Nanobody substitutions against the flagellar protein FliJ

The starting design is a nanobody of 112 residues, modelled with all three CDR loops against a helical surface of its target, the flagellar FliJ protein from Nitrosomonadaceae. The target sequence may be just one domain of that protein.

Target sequence: MNPTVQSPKTIADHEALARRYENEAKIMLAKIQEQKILLEKYDEESNRYGQEAEKGIFNTHRLRGDDENYFFAKRAKDNKLKSQALIRSYEKLAEEIMSRAALHWKVVTESK

Starting nanobody: EVQLVESGGGLVQAGGSLRLSCVASGISFGLYKMAWYRQPPGNERDWVATIFLESTSYADSVKGRFTVSRDNAKNTLYLQMNSLEPEDTATYYCWDRFSDIWGQGTLVTVSS

Backbone model:
Amino acid sequence: MNPTVQSPKTIADHEALARRYENEAKIMLAKIQEQKILLEKYDEESNRYGQEAEKGIFNTHRLRGDDENYFFAKRAKDNKLKSQALIRSYEKLAEEIMSRAALHWKVVTESK
Amino acid sequence: EVQLVESGGGLVQAGGSLRLSCVASGISFGLYKMAWYRQPPGNERDWVATIFLESTSYADSVKGRFTVSRDNAKNTLYLQMNSLEPEDTATYYCWDRFSDIWGQGTLVTVSS
Repeated sequence: MNPTVQSPKTIADHEALARRYENEAKIMLAKIQEQKILLEKYDEESNRYGQEAEKGIFNTHRLRGDDENYFFAKRAKDNKLKSQALIRSYEKLAEEIMSRAALHWKVVTESK
Repeated sequence: EVQLVESGGGLVQAGGSLRLSCVASGISFGLYKMAWYRQPPGNERDWVATIFLESTSYADSVKGRFTVSRDNAKNTLYLQMNSLEPEDTATYYCWDRFSDIWGQGTLVTVSS
């Protein structure tokens, strides 16, 4: 059961909502920063394991380790795609949140 | 009040570089979606670059030559312009999407 949300009625209510929305946007930013760190890790893994898999192919003797390198390179690429999608989602949410904050800031600014 | 002030424009030879600055006041700078636009003489205002949170984007005509960045501690947006061409001649404006405030502009003239 969700609590009833009342419409803002005073300048102070609008300011409080604007600040609350800005704090929510900061949470989205922290999530984006976390995913960007993971994205760099996945890029490095994808390149490393991809290079090792190709070396195994060129040597004309395939070892079981070459199959594992191909698997890890693919998994790193898949994880990279997931992180990129998460970043886009968090950016979209943050933009919507900040648009709401700005509407409330406009009320506060225009009242002065 | 929200204010944006551009600087760094001037006359430069083709192939040269300039760095534009836009100092912002009255906003929580790191959460805002900021952009550079330019208006060539006698033409409409064209989008150049955008920065929001950890993401940047560029118009095709400037990609690889221009870099948008910001320093949240200084409330300053930057546009680093390299490999300038005469077609880059324009008045450059910074813009804040959420407040819908524009700066006064700074003129860049690129001579051949």

Residues are numbered sequentially along each chain, without an antibody numbering scheme. The nanobody's CDR1 lies by target Glu22, Ala25, Lys26, Glu95 and Met98. CDR2 spans the target's Leu29 to Lys36 on one side and Glu91 to Glu95 on the other, while CDR3 meets target Glu95, Met98 and Ser99. All structures and binding effects here are computed, not measured, and may be mistaken.

Each trial makes substitutions in the template, meaning the best design so far, and is compared with it.

Q: The nanobody's Leu31, in CDR1, rests against target Glu22, Ala25, Lys26 and Met98. What does p.Leu31Pro do?

A: Predicted affinity falls sharply, and the starting design remains the template. The variant cannot be placed reliably on the target. Proline is shorter and constrains the backbone, so it may both vacate leucine's space and bend the loop.

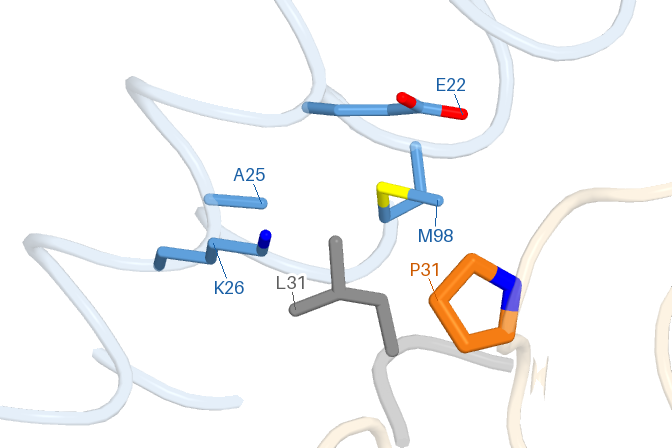
p.Leu31Pro near target Glu22, Ala25, Lys26 and Met98, with the old side chain gray, the new one orange and target residues blue. In every panel, a dashed line is a polar contact in that particular model; the description keeps to bonds found in a majority of the models.

Q: Ser55, in CDR2, makes a hydrogen bond to target Glu91. How does p.Ser55Arg fare?

A: It scores far below the template. Arg55 forms a salt bridge with target Glu95 instead. Nanobody Tyr32 gains a hydrogen bond to target Glu22, and Glu54 a salt bridge with target Lys36. However, Leu53 leaves target Leu29, and Glu54 loses target Ile32 and its backbone hydrogen bond to Lys36. Accommodating the long side chain seems to unseat CDR2.

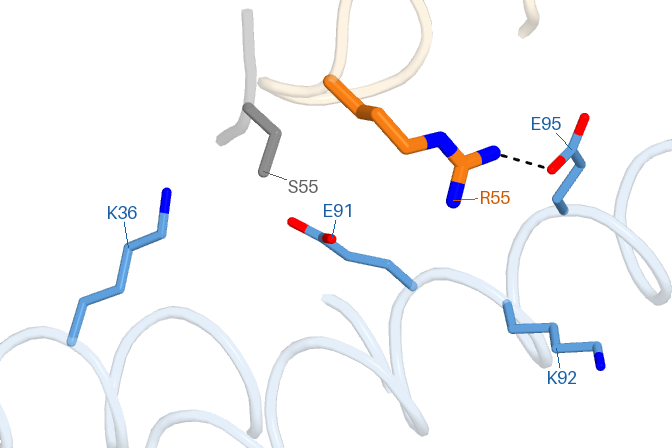
p.Ser55Arg with target Lys36, Glu91, Lys92 and Glu95.

Q: What if the same serine, partner to target Glu91, undergoes p.Ser55Trp?

A: This is predicted to be strongly deleterious, and the template stands. No dependable binding arrangement emerges. As with arginine, the likely difficulty is bulk where a small hydroxyl fits.

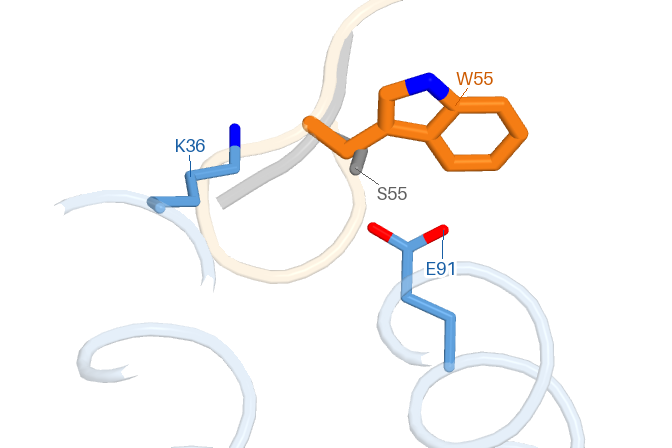
p.Ser55Trp laid onto the template's pose, with target Lys36 and Glu91.

Q: Leu31 sits against the target patch around Ala25 and Met98, and nanobody Lys33 lies along target Glu95, forming a salt bridge. What follows from p.Leu31Phe with p.Lys33Arg?

A: Computed binding goes down steeply, so neither is kept. The variant's position is uncertain. Both substitutions preserve chemical class but add size, and either could crowd the interface.

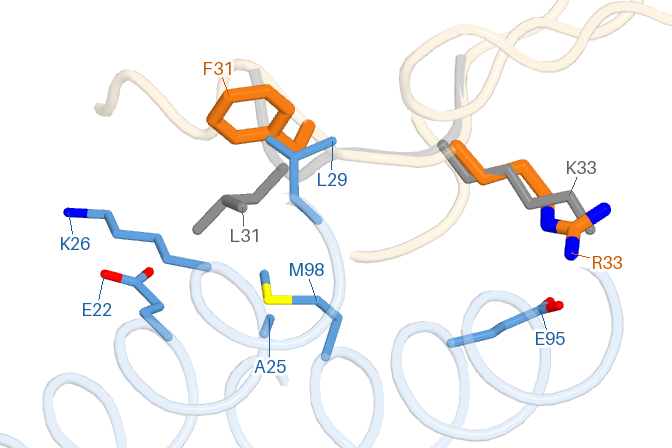
p.Leu31Phe and p.Lys33Arg laid onto the template's pose, with target Ala25, Lys26, Glu95 and Met98.

Q: In CDR2, Glu54 lies against target Leu29, Ile32, Gln33 and Lys36, with a hydrogen bond to Gln33 and a backbone one to Lys36. Ser55 bonds to target Glu91. How does p.Glu54Asp with p.Ser55Arg compare?

A: The pair is far inferior by the score and is dropped. Asp54 contacts only target Lys36, forming a salt bridge. Arg55 touches target Glu91 but approaches the like charge of target Arg88. Nanobody Tyr32 and Leu53 gain contacts with target Glu22 and Glu91 respectively, while Arg97 and Phe98 lose theirs with target Glu95. Arg55 is the likelier cause, given its result alone.

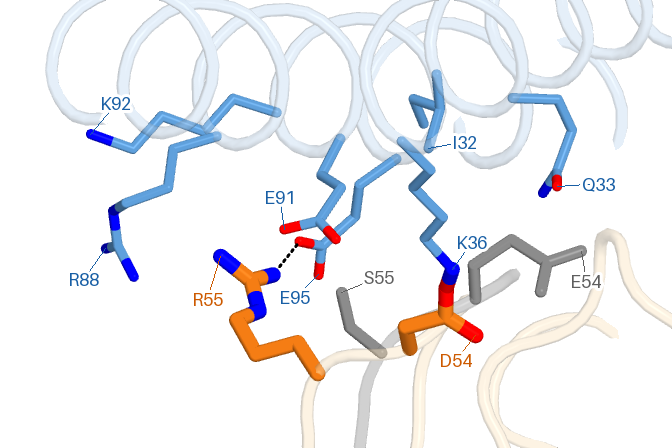
p.Glu54Asp and p.Ser55Arg with target Lys36, Arg88, Glu91 and Glu95.

Q: Tyr32, in CDR1, leans on target Met98, and Glu54 spans target Leu29, Ile32, Gln33 and Lys36. What comes of p.Tyr32His with p.Glu54Asp?

A: Predicted affinity rises, and this variant becomes the template, carrying both substitutions forward. His32 only grazes target Met98. Asp54 gives up target Leu29 and Ile32 but keeps the hydrogen bond to Gln33 and forms a salt bridge with Lys36. That charge pairing may help, though neither substitution is tested alone.

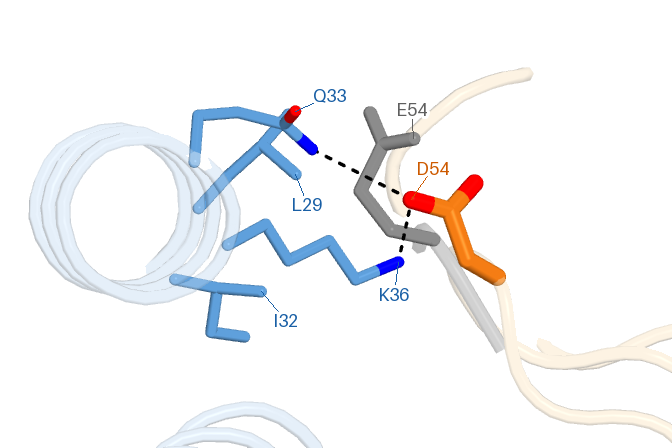
p.Glu54Asp with target Leu29, Ile32, Gln33 and Lys36.

Q: Phe98, in CDR3, covers target Glu95, Met98 and Ser99. What is the effect of p.Phe98Leu?

A: The variant scores far below the template and is set aside. Its placement is unreliable. Leucine is also hydrophobic, so the loss suggests that this surface needs the reach or flat face of the ring.

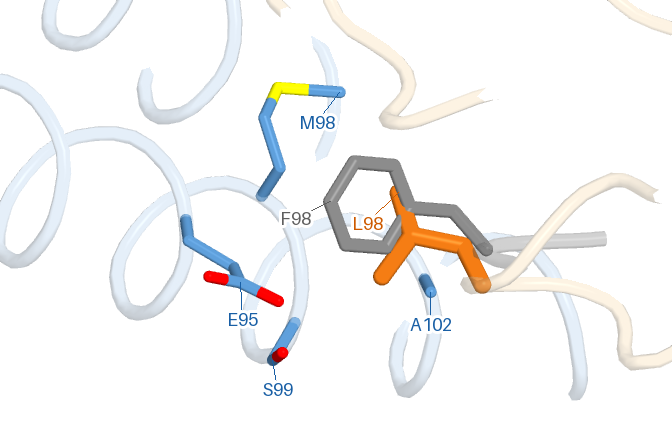
p.Phe98Leu with target Glu95, Met98, Ser99 and Ala102.

Q: Ser55 bonds to target Glu91, and Phe98 contacts target Glu95, Met98 and Ser99. How does p.Ser55Lys with p.Phe98Ile perform?

A: Computed binding goes down a long way, leaving the template unchanged. The complex is poorly defined. Lengthening residue 55 and removing the ring at 98 each echo earlier losses, so both may contribute.

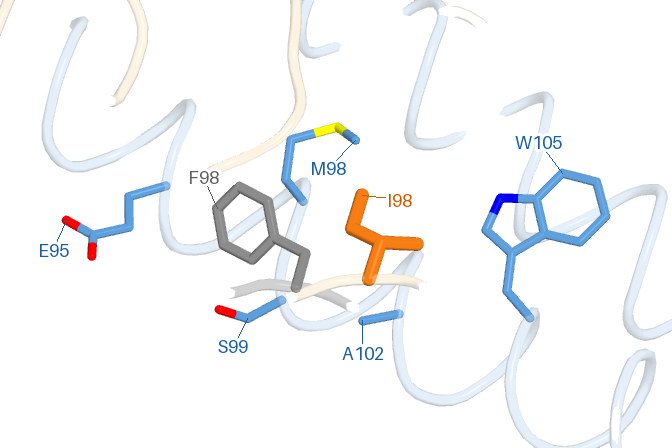
p.Phe98Ile with target Glu95, Met98, Ser99, Ala102 and Trp105.

Q: Leu31 touches target Glu22, Ala25, Lys26 and Met98, while Phe52, in CDR2, lies over target Ala94 and Glu95. What happens with p.Leu31Ile and p.Phe52Ser?

A: The combination is predicted to be severely deleterious and is discarded. No trustworthy pose results. Serine would leave the ring's space empty, and isoleucine branches closer to the backbone than leucine. Their effects cannot be separated.

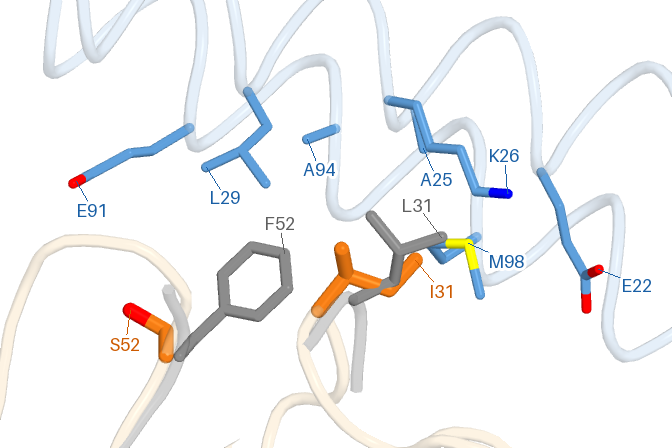
p.Leu31Ile and p.Phe52Ser laid onto the template's pose, with target Ala25, Lys26, Ala94 and Met98.

Q: Asp54 has a hydrogen bond to target Gln33 and a salt bridge with target Lys36. Where does p.Asp54Tyr lead?

A: It is superior by the score, and the template now carries His32 and Tyr54. Tyrosine gives up the salt bridge, keeps a hydrogen bond to target Gln33, and lies against target Leu29, Ile32, Gln33 and Lys36. Covering the hydrophobic leucine and isoleucine with a ring appears to be worth more than the charge pair.

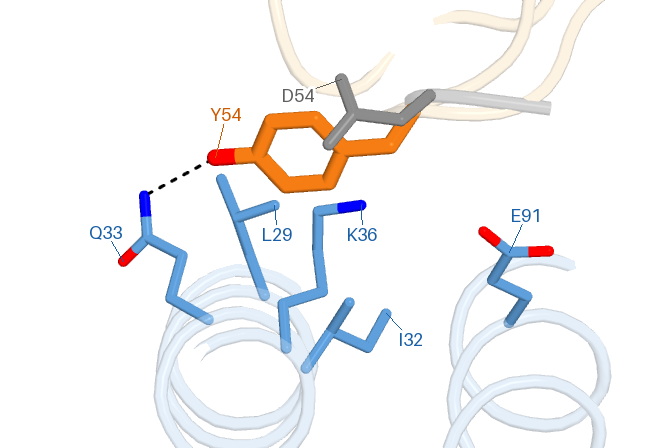
p.Asp54Tyr with target Leu29, Ile32, Gln33 and Lys36.

Q: Lys33 forms its salt bridge with target Glu95, while Arg97, in CDR3, now only brushes target Glu95 and Ser99. What do p.Lys33His and p.Arg97Tyr do together?

A: Predicted affinity falls heavily, and both are dropped. The nanobody has no settled position. The pair removes positive charge from beside target Glu95. Losing lysine's salt bridge plausibly matters more, but this trial cannot establish that.

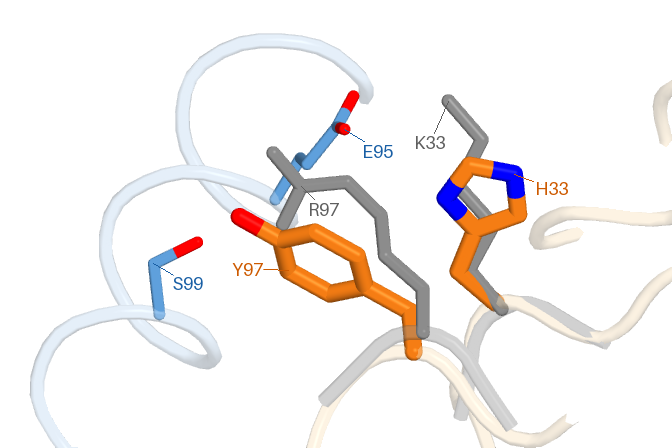
p.Lys33His and p.Arg97Tyr laid onto the template's pose, with target Glu95 and Ser99.

Q: Phe52 contacts target Ala94 and Glu95, and Tyr54 covers target Leu29, Ile32, Gln33 and Lys36. How does p.Phe52Leu with p.Tyr54Glu compare?

A: It is much inferior by the score, so both rings stay. Leu52 touches target Glu91 instead. Glu54 keeps target Leu29 and forms a salt bridge with Lys36, but misses Ile32 and Gln33. Nanobody Leu53 picks up target Ile32 and Ser55 gains a backbone hydrogen bond to target Glu91, while Ser28, in CDR1, loses a hydrogen bond to target Glu22. These shifts suggest that the rings help position the loops.

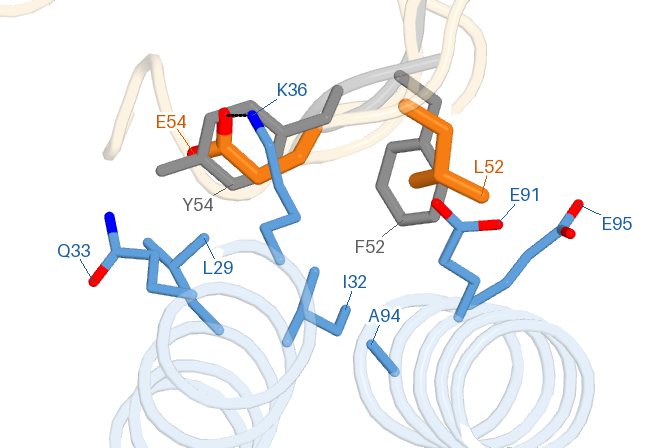
p.Phe52Leu and p.Tyr54Glu with target Leu29, Lys36, Glu91, Ala94 and Glu95.

Q: Leu53, in CDR2, touches target Leu29 and Glu91, and Tyr54 covers the target patch from Leu29 to Lys36. What results from p.Leu53Trp with p.Tyr54Asn?

A: Computed binding goes down markedly, and the template holds. Trp53 lies against target Ala25 and Leu29, while Asn54 only skims target Gln33 and Lys36. Nanobody Leu31 loses target Ala25, and Ser28 loses its bond to target Glu22. Tryptophan may displace CDR1 while asparagine leaves tyrosine's patch uncovered.

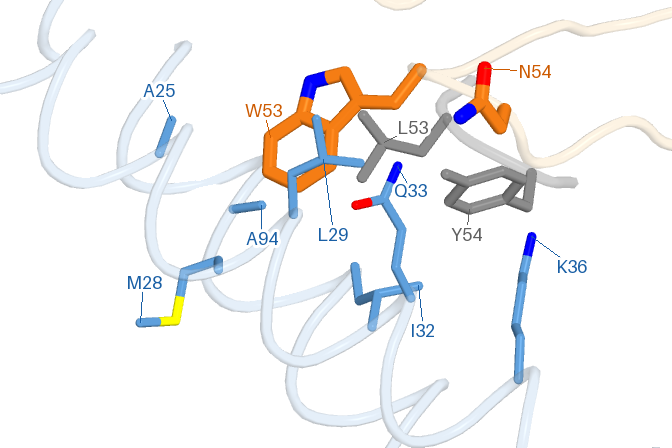
p.Leu53Trp and p.Tyr54Asn with target Ala25, Leu29, Gln33 and Lys36.

Q: Leu31 still contacts target Glu22, Ala25, Lys26 and Met98. What does p.Leu31Arg do?

A: It is predicted to be highly deleterious and is not kept. The pose is indeterminate. Although arginine could in principle pair with target Glu22, it would also bring charge near target Lys26 and into a partly nonpolar site that seems fitted to leucine's shape.

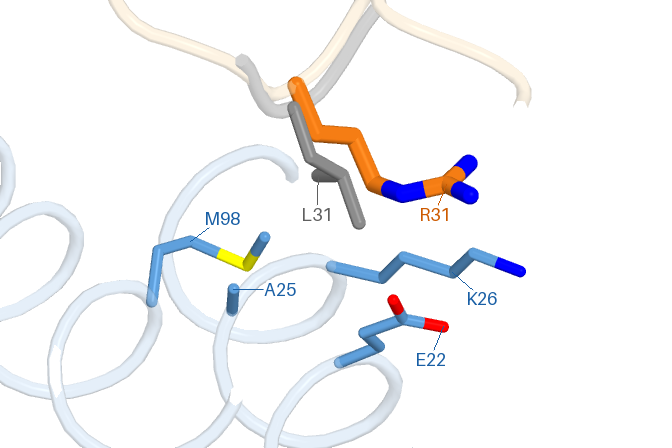
p.Leu31Arg laid onto the template's pose, with target Glu22, Ala25, Lys26 and Met98.

Q: His32 makes only glancing contact with target Met98. How does p.His32Lys fare?

A: It scores below the template, a plain loss rather than a large one, and histidine stays. Lys32 makes no persistent contact with the target. With so little contact before or after, the interface does not explain the difference.

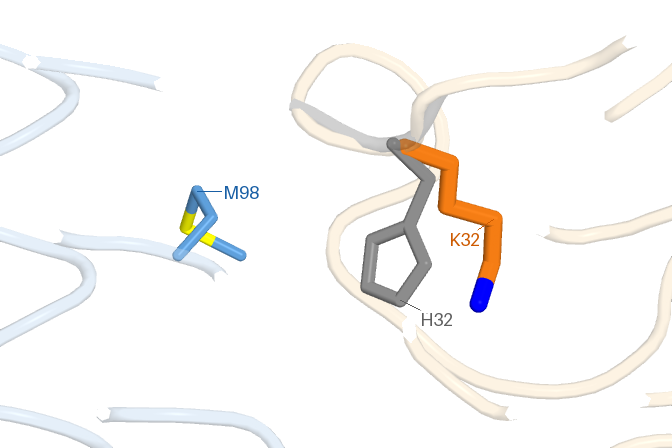
p.His32Lys with target Met98.

Q: Lys33 pairs with target Glu95, and Tyr54 lies over target Leu29, Ile32, Gln33 and Lys36. What is the result of p.Lys33Phe with p.Tyr54Ser?

A: Predicted affinity falls by a wide margin, and neither is retained. The modelling yields no convincing complex. Phenylalanine cannot form the salt bridge and serine cannot cover the ring's patch, so either could account for the loss.

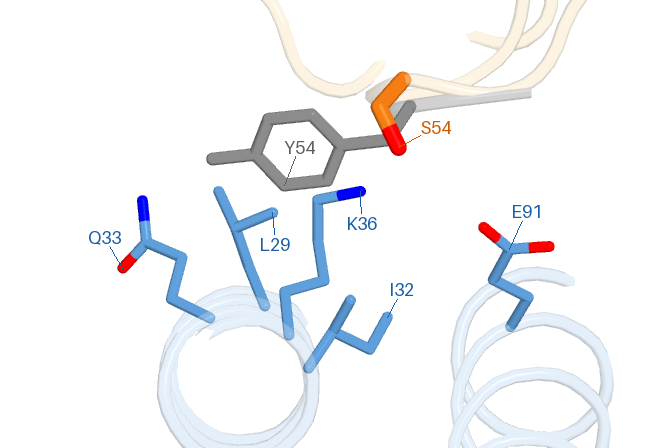
p.Tyr54Ser laid onto the template's pose, with target Leu29, Ile32, Gln33 and Lys36.

Q: Phe52 rests on target Ala94 and Glu95. What follows from p.Phe52His?

A: The variant is far inferior by the score, and phenylalanine stays. Where it sits is unclear. Histidine is aromatic but smaller and more polar. Together with the serine and leucine variants, this suggests that the site favors a large nonpolar ring.

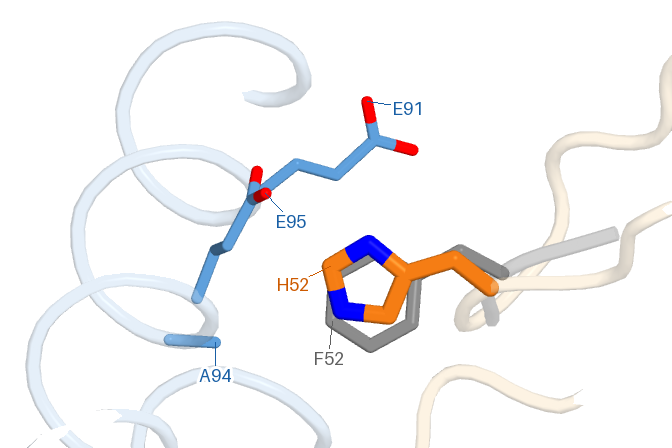
p.Phe52His with target Glu91, Ala94 and Glu95.

Q: His32 grazes target Met98, and Leu53 contacts target Leu29 and Glu91. What do p.His32Met and p.Leu53Arg do together?

A: Computed binding goes down greatly, so the template is unchanged. No reliable arrangement is found. Arginine may be too long and polar beside target Leu29, though a contribution from methionine cannot be excluded.

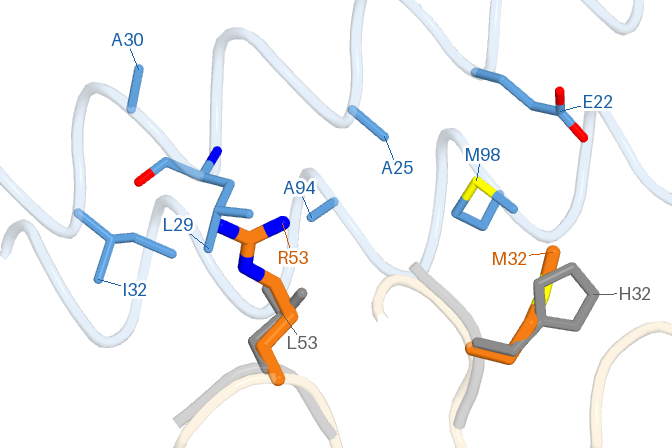
p.His32Met and p.Leu53Arg laid onto the template's pose, with target Ala25, Leu29, Ile32 and Met98.

The best design overall differs from the start by p.Tyr32His and p.Glu54Tyr, the latter reached by way of aspartate. It scores above the starting design, and its predicted interface is moderately confident.

Final nanobody: EVQLVESGGGLVQAGGSLRLSCVASGISFGLHKMAWYRQPPGNERDWVATIFLYSTSYADSVKGRFTVSRDNAKNTLYLQMNSLEPEDTATYYCWDRFSDIWGQGTLVTVSS

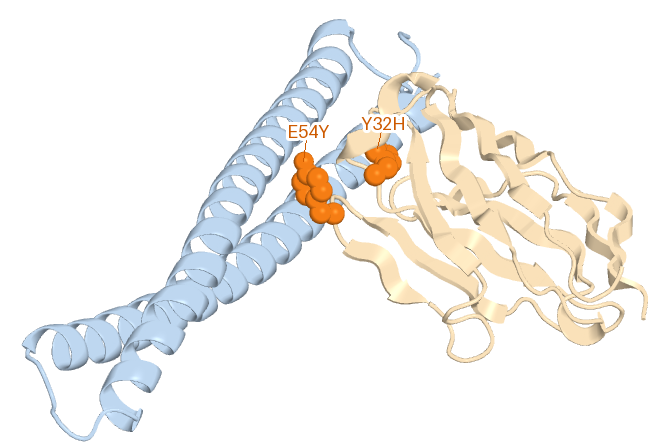
The whole final complex, with the target pale blue, the nanobody pale orange and the side chains that differ from the start as orange spheres.

For this target, the predictions favor closely fitted hydrophobic side chains supported by polar contacts. The nanobody's Leu31 suits the patch around target Ala25 and Met98, Phe52 suits target Ala94 and Glu95, and Phe98 suits target Glu95, Met98 and Ser99. Position 54 does best with tyrosine, which covers target Leu29 and Ile32 while hydrogen bonding to Gln33. Position 55 favors a small serine facing target Glu91. Lys33, paired with target Glu95, and Leu53, against target Leu29, also look worth keeping, although they change only alongside other substitutions. Nanobody Ser28 adds an untested hydrogen bond to target Glu22, and His32 is preferred to lysine despite contributing little contact.

The predictions argue against proline or arginine at nanobody position 31, long or bulky residues at 55, and replacing the phenyl rings at 52 or 98, even with similar side chains. They also discourage pursuing salt bridges at the expense of fit, since several variants gain one and still score far below their template.